The target is an EthD domain-containing protein.

Target sequence: MASTTIRTDRVRLALLLNRKTGTTVEEFRRYWAEVHGPLIASIEIVKKNLLKYEQAYPNAELQAALKAGGANVPDLDWDGMAILEAESYAKIVETMQNEEFKNLGMADVDKFVSEMRLIPLDLLTVVDK

Starting binder: VLSPDSVSYYLYLEVMVQLRLVYLARERIELTPEILAEARRKAEFYREMARIQRERRDAREAAQ

A model of the two together, with the target as the first chain:
């Protein structure tokens, strides 16, 4: 049966990222995926507290194809979305306040990002396989 | 090291202001007018500082 209640055992938030001025989308994706991502994954508080750290990238080819076919596809004002999931917001706060995370993870953001915007999310799981 | 001369320092601080509000709201702690005013002031300041540091970084890198 589908759930009708917001989960209390999971929280998710998204961070919308805009690439550094003068860089291409390809340069942004490569750095984030190949350098920054592994760096984040190496941080001990991340390993302890986060259930997921995912990088979501708009699919420009598919968006262009949909637009060419007349679909109502929004123009995006961001280049990437970091998706964090944890058991609680307290776990996310602890992660973000951690000195290793600040000094390695957040410091590295300076290499490829111009803006970062927070979207807190609620989850209701309708299908869970 | 996260340095106050970087863009990421102020992006971090702005996100932390916002994350604190989310945390308080989820813990059902009242967001009084005083709490909201302080958060707004900090977020606006950090957003402005981030903008300034972006302009400085862009200028330095364009000069390369």

Every structure and effect on binding described here is predicted by computer, not measured.

## R57L and E61Y

Would I regret ordering the binder with R57L and E61Y?

Probably; predicted binding gets worse. Binder R57 forms a salt bridge with target D110, hydrogen-bonds to the target backbone at D110 and V113, and rests against target K20, which also pairs with binder E61. Neither uncharged replacement keeps a steady contact, suggesting that this patch needs charged partners. The starting binder remains the current lead.

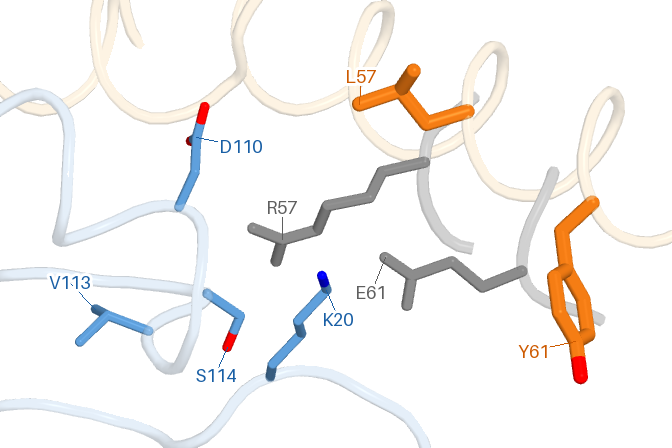
R57L and E61Y, with old side chains gray, new ones orange, and target K20, D110, V113 and S114 blue. Only one of the repeated predictions is pictured each time, with dashes for its possible hydrogen bonds; a bond that most other predictions lack is treated as absent in the text.

## R54M and E61P

How do R54M and E61P alter the way the binder recognises the target?

Recognition is predicted to worsen, so the candidate is dropped. Binder M54 still touches target S114 but lacks arginine's hydrogen bond to that backbone and its salt bridge with target E115. Binder P61 gives up the bridge to target K20, and proline may also disturb the second helix.

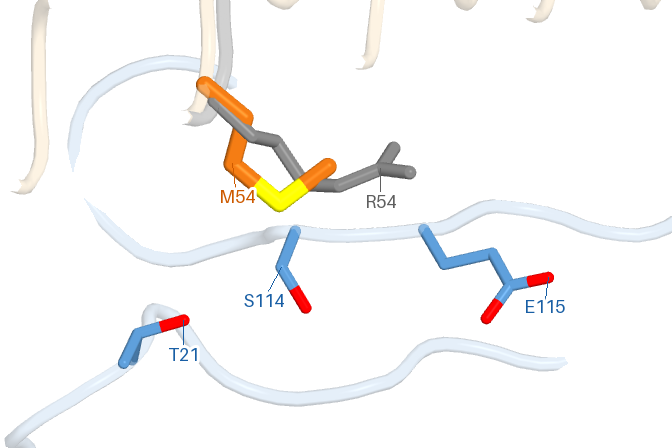
R54M beside target T21, S114 and E115.

## L19F and D58N

How would L19F and D58N change the interaction with the target?

They would be expected to weaken it, and neither is kept. On the binder's first helix, F19 reaches target L13 and L118 but leaves Y89, while binder V15 and Y23 lose packing. The larger ring may unsettle its neighbours. Binder N58 also loses aspartate's hydrogen bond to target T21.

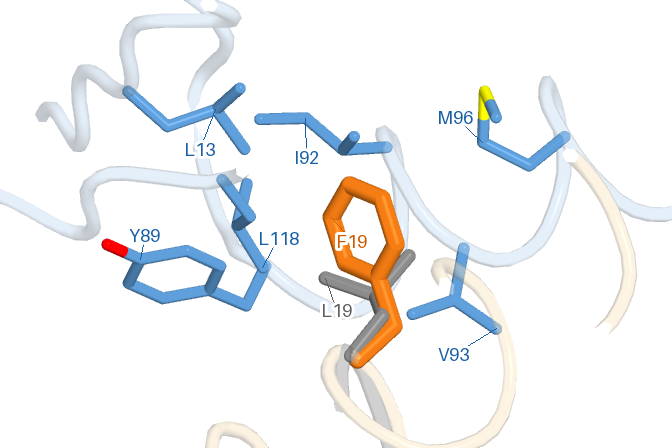
L19F among target L13, Y89, I92, V93, M96 and L118.

## S8A and Y12W

If we introduced S8A and Y12W, should we expect the binder to improve?

Yes, improvement is expected. In the binder's first helix, A8 loses serine's hydrogen bond to the backbone of target M106 but stays against target V109 and D110. Binder W12 keeps tyrosine's hydrogen bond to the backbone of target M96 and its packing against target K102 and M106. Binder L19 gains target L118, but other packing disappears, so the contacts do not clearly explain the gain. This candidate becomes the current lead.

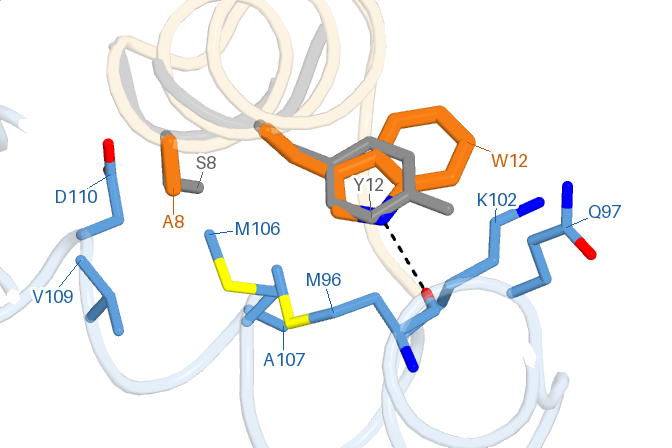
S8A and Y12W near target M96, K102, M106, V109 and D110.

## L2I and E61R

Suppose L2I and E61R were present. Would this become a poorer binder?

Yes, a far poorer one in the prediction, so the current lead stands. In the binder's opening loop, I2 preserves leucine's contacts with target K102, N103, M106 and A107. Binder R61 trades the salt bridge with target K20 for a hydrogen bond to the backbone of target T21. Positive charge near that lysine is the likelier culprit, though neither mutation is tested alone.

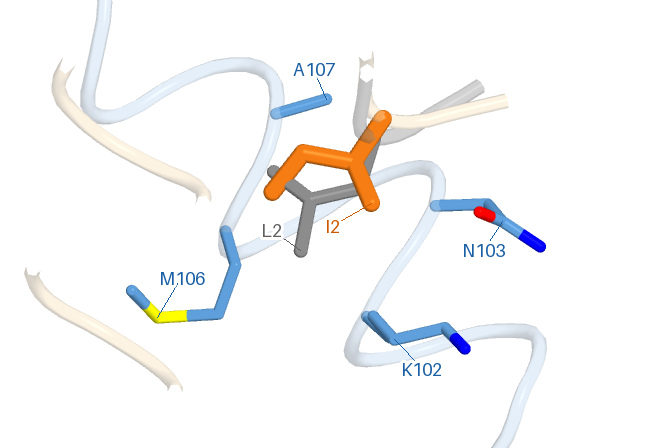
L2I beside target K102, N103, M106 and A107.

## Y23V and E61D

Are Y23V and E61D mutations I'd regret ordering?

No, they improve predicted binding. Binder residue 23 shifts its contact from target A90 to Y89, and binder L19 regains target V93. The shorter D61 preserves the salt bridge with target K20. A compact valine may help the first helix settle, although either mutation could contribute. Both join the current lead.

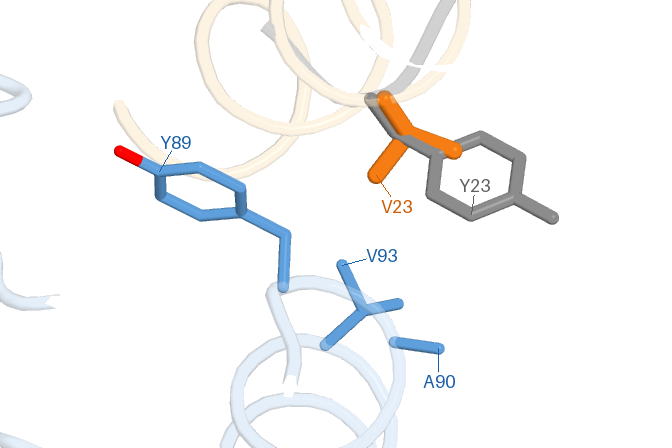
Y23V beside target Y89, A90 and V93.

## V7A and R57F

What do V7A and R57F do to recognition of the target?

Modelled recognition worsens sharply, and both are discarded. Binder F57 holds none of arginine's contacts, A7 loses the backbone hydrogen bond to target D110, and binder D61 parts from target K20. New contacts elsewhere, including a hydrogen bond from binder S6 to target D110, apparently cannot compensate.

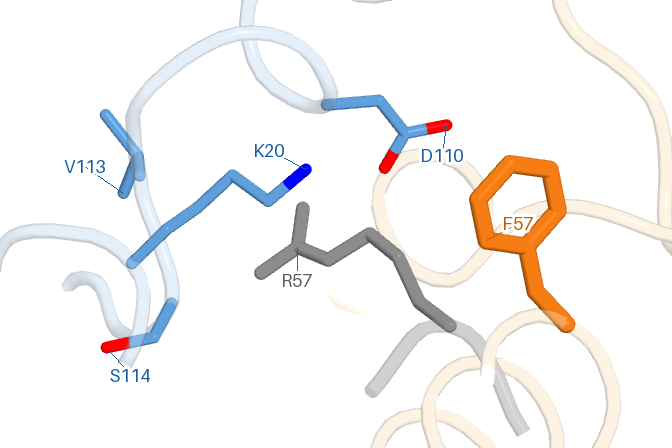
R57F near target K20, D110, V113 and S114.

## V1A and R57A

How would the interaction change with V1A and R57A?

It is predicted to weaken, leaving the current lead in place. Binder A1 loses the backbone hydrogen bond with target N103, and binder A57 has no lasting partner. Alanine is presumably too short and nonpolar to replace arginine's links to target D110 and V113.

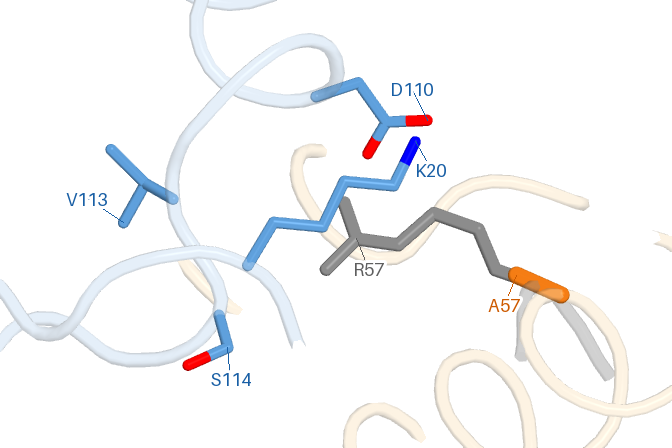
R57A near target K20, D110, V113 and S114.

## L2N and D58S

Should we expect a better binder if we introduced L2N and D58S?

No, expect a decline; neither is carried forward. Binder N2 hydrogen-bonds to target N103 but abandons leucine's packing against target K102, M106 and A107. Binder S58 only grazes target T21. Lost packing at both sites plausibly explains the result, even though binder V1 now meets target M106.

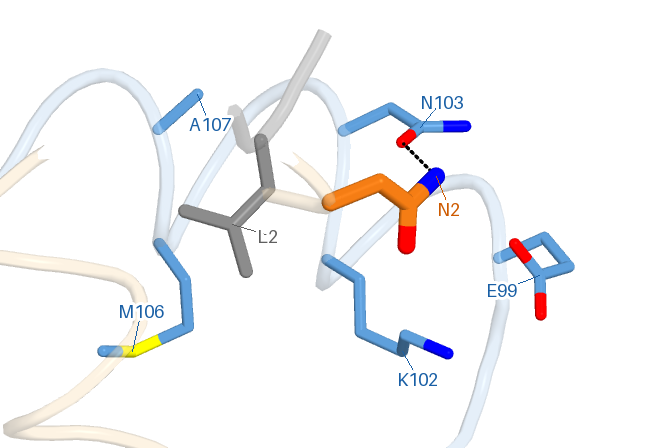
L2N beside target K102, N103, M106 and A107.

## V22L and D58E

Suppose the binder carried V22L and D58E. Would it bind more poorly?

No, it is predicted to bind better. Binder L22 lies against target Y89 and P120, as valine does, while binder E58 adds a hydrogen bond to its contact with target T21. The longer side chains may reach these partners more comfortably. This candidate becomes the current lead.

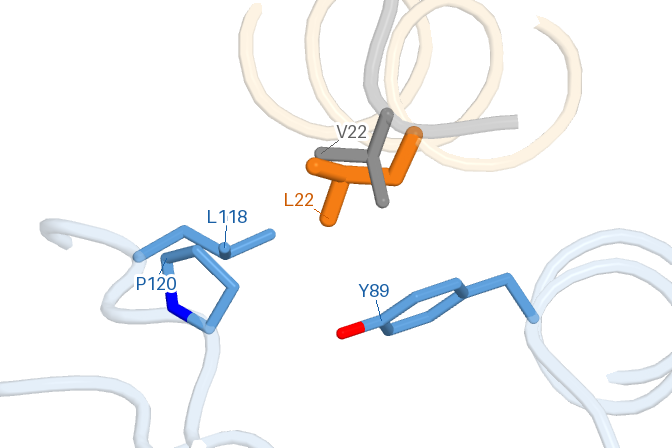
V22L beside target Y89, L118 and P120.

## V7G and V15I

Would I regret an order for V7G and V15I?

Probably; computed binding is much worse, and the candidate is dropped. Binder I15 fits more closely against target M96 and L118, but binder G7 loses the backbone hydrogen bond to target D110. Binder L11 and R57 also shed contacts. Flexible glycine may loosen the start of the first helix.

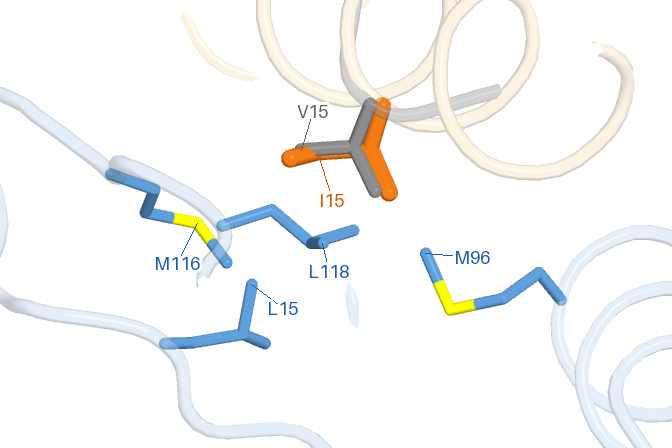
V15I among target L15, M96, M116 and L118.

## L2E and R54Q

How do L2E and R54Q affect the binder's recognition of the target?

Predicted recognition becomes far worse, so neither is kept. Binder Q54 retains arginine's contacts with target S114. Binder E2, however, loses leucine's packing and backbone hydrogen bond, merely brushing target N103. A charged side chain probably suits the nonpolar surface of target M106 and A107 poorly.

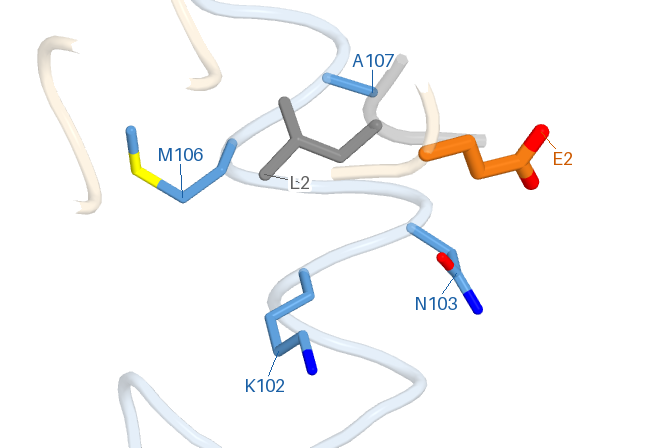
L2E beside target K102, N103, M106 and A107.

## R20F and L22W

How would R20F and L22W change the interaction?

They would be expected to weaken it greatly, so the current lead stays. Binder R20 only skims target V93 and Q97, and its replacement finds no stable partner. Binder W22 keeps target Y89 and P120 and adds L13. The contacts do not explain so large a decline, though two bulky rings may be hard to accommodate.

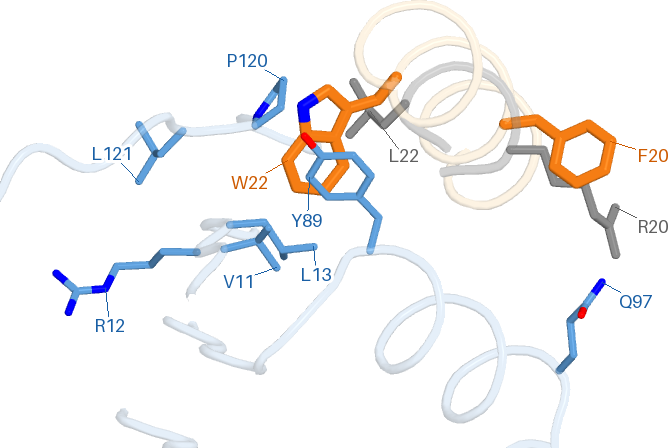
R20F and L22W near target L13, Y89, Q97 and P120.

## A8L and L19H

If we introduced A8L and L19H, should we expect an improvement?

No, expect a steep decline; both are rejected. In the current lead, binder A8 sits against target V109 and D110, and binder L19 against target I92, M96 and L118. The candidate cannot be placed reliably on the target, so its contacts are unknown. Leucine may crowd a tight site, and polar histidine may suit a hydrophobic one poorly.

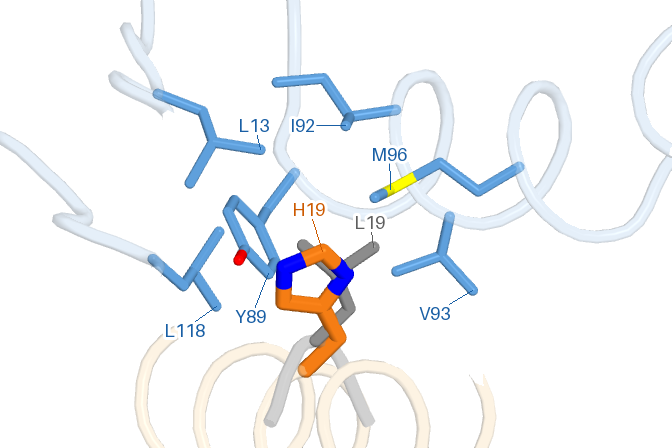
L19H with target L13, Y89, I92, V93, M96 and L118.

## L22I and V23M

Suppose L22I and V23M were present. Would the binder be poorer for it?

No, predicted binding is about as good as before. Binder I22 keeps target Y89 and P120, while binder M23 extends from target Y89 to A90 and V93. These positions seem to tolerate several aliphatic shapes, and extra contact need not bring a gain. The current lead is unchanged.

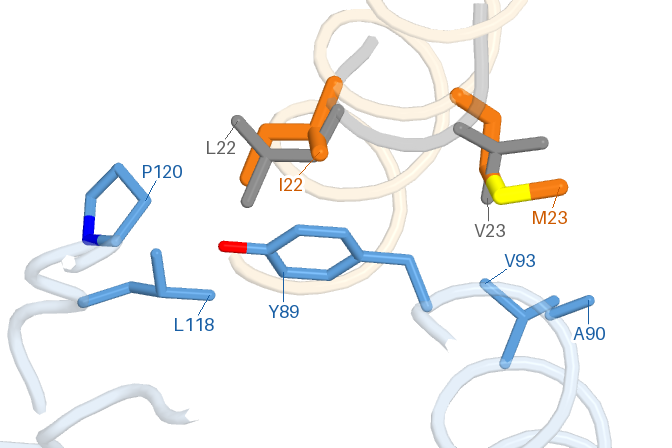
L22I and V23M beside target Y89, A90, V93 and P120.

## L2N and R57D

Is a candidate with L2N and R57D one I'd regret ordering?

Probably; modelled binding gets worse, and it is set aside. Binder N2 again loses leucine's packing. Binder D57 loses all of arginine's contacts, perhaps repelled by target D110, and the salt bridge between binder D61 and target K20 disappears too.

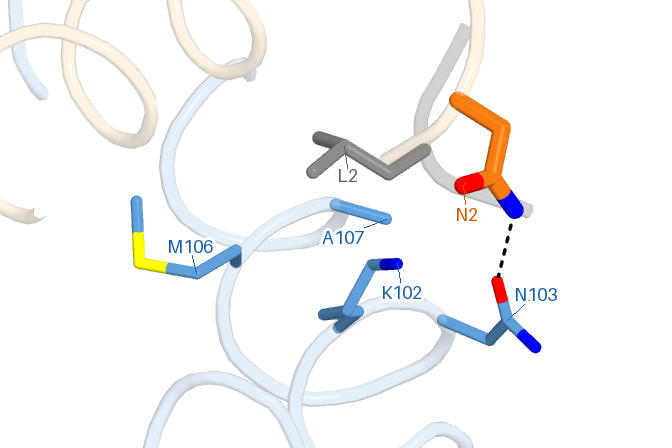
L2N near target K102, N103, M106 and A107.

## V15T and Q18N

How do V15T and Q18N alter recognition of the target?

Predicted recognition is essentially unchanged, and neither is adopted. Binder T15 settles against target M96 and M116, which valine only brushes, while the shorter binder N18 loses touch with target L118. The effects may cancel, or both may be small.

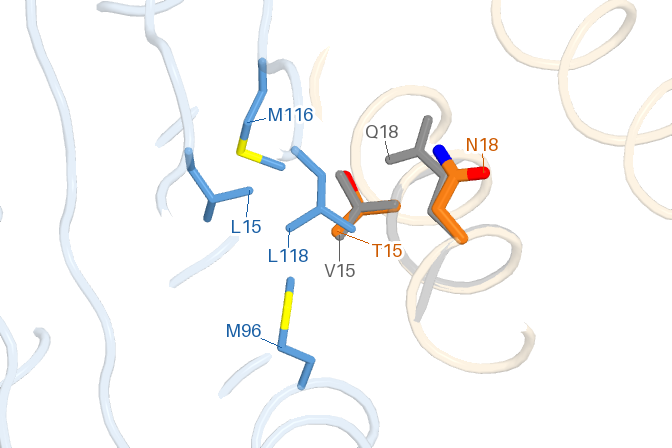
V15T and Q18N among target L15, M96, M116 and L118.

## What the predictions favor

The best design carries S8A, Y12W, V22L, Y23V, D58E and E61D. It is predicted to bind far better than the starting binder, with a confidently modelled interface.

Final binder: VLSPDSVAYYLWLEVMVQLRLLVLARERIELTPEILAEARRKAEFYREMARIQRERREARDAAQ

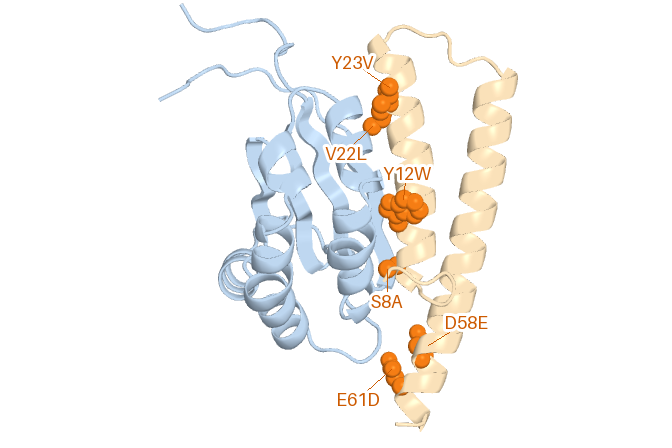
The final complex, with the target pale blue, the binder pale orange and the mutated side chains as orange spheres.

Because the mutations come in pairs, preferences at single positions are inferences. The predictions favor a largely hydrophobic face along the binder's opening loop and first helix: leucine at 2 against target M106 and A107, a small residue at 8 beside target V109, tryptophan at 12 near target M96, and leucine at 19 against target I92 and L118. Medium-sized aliphatic side chains at binder 22 and 23 suit target Y89.

On the binder's second helix, they favor R57 for target D110 and V113, an acid at 61 for target K20, glutamate at 58 for target T21, and a hydrogen-bond donor at 54 for target S114.

They argue against replacing binder R57, removing the negative charge at 61, or placing polar residues at 2 or 19, glycine at 7, a larger side chain at 8, or bulky rings at 19, 20 and 22.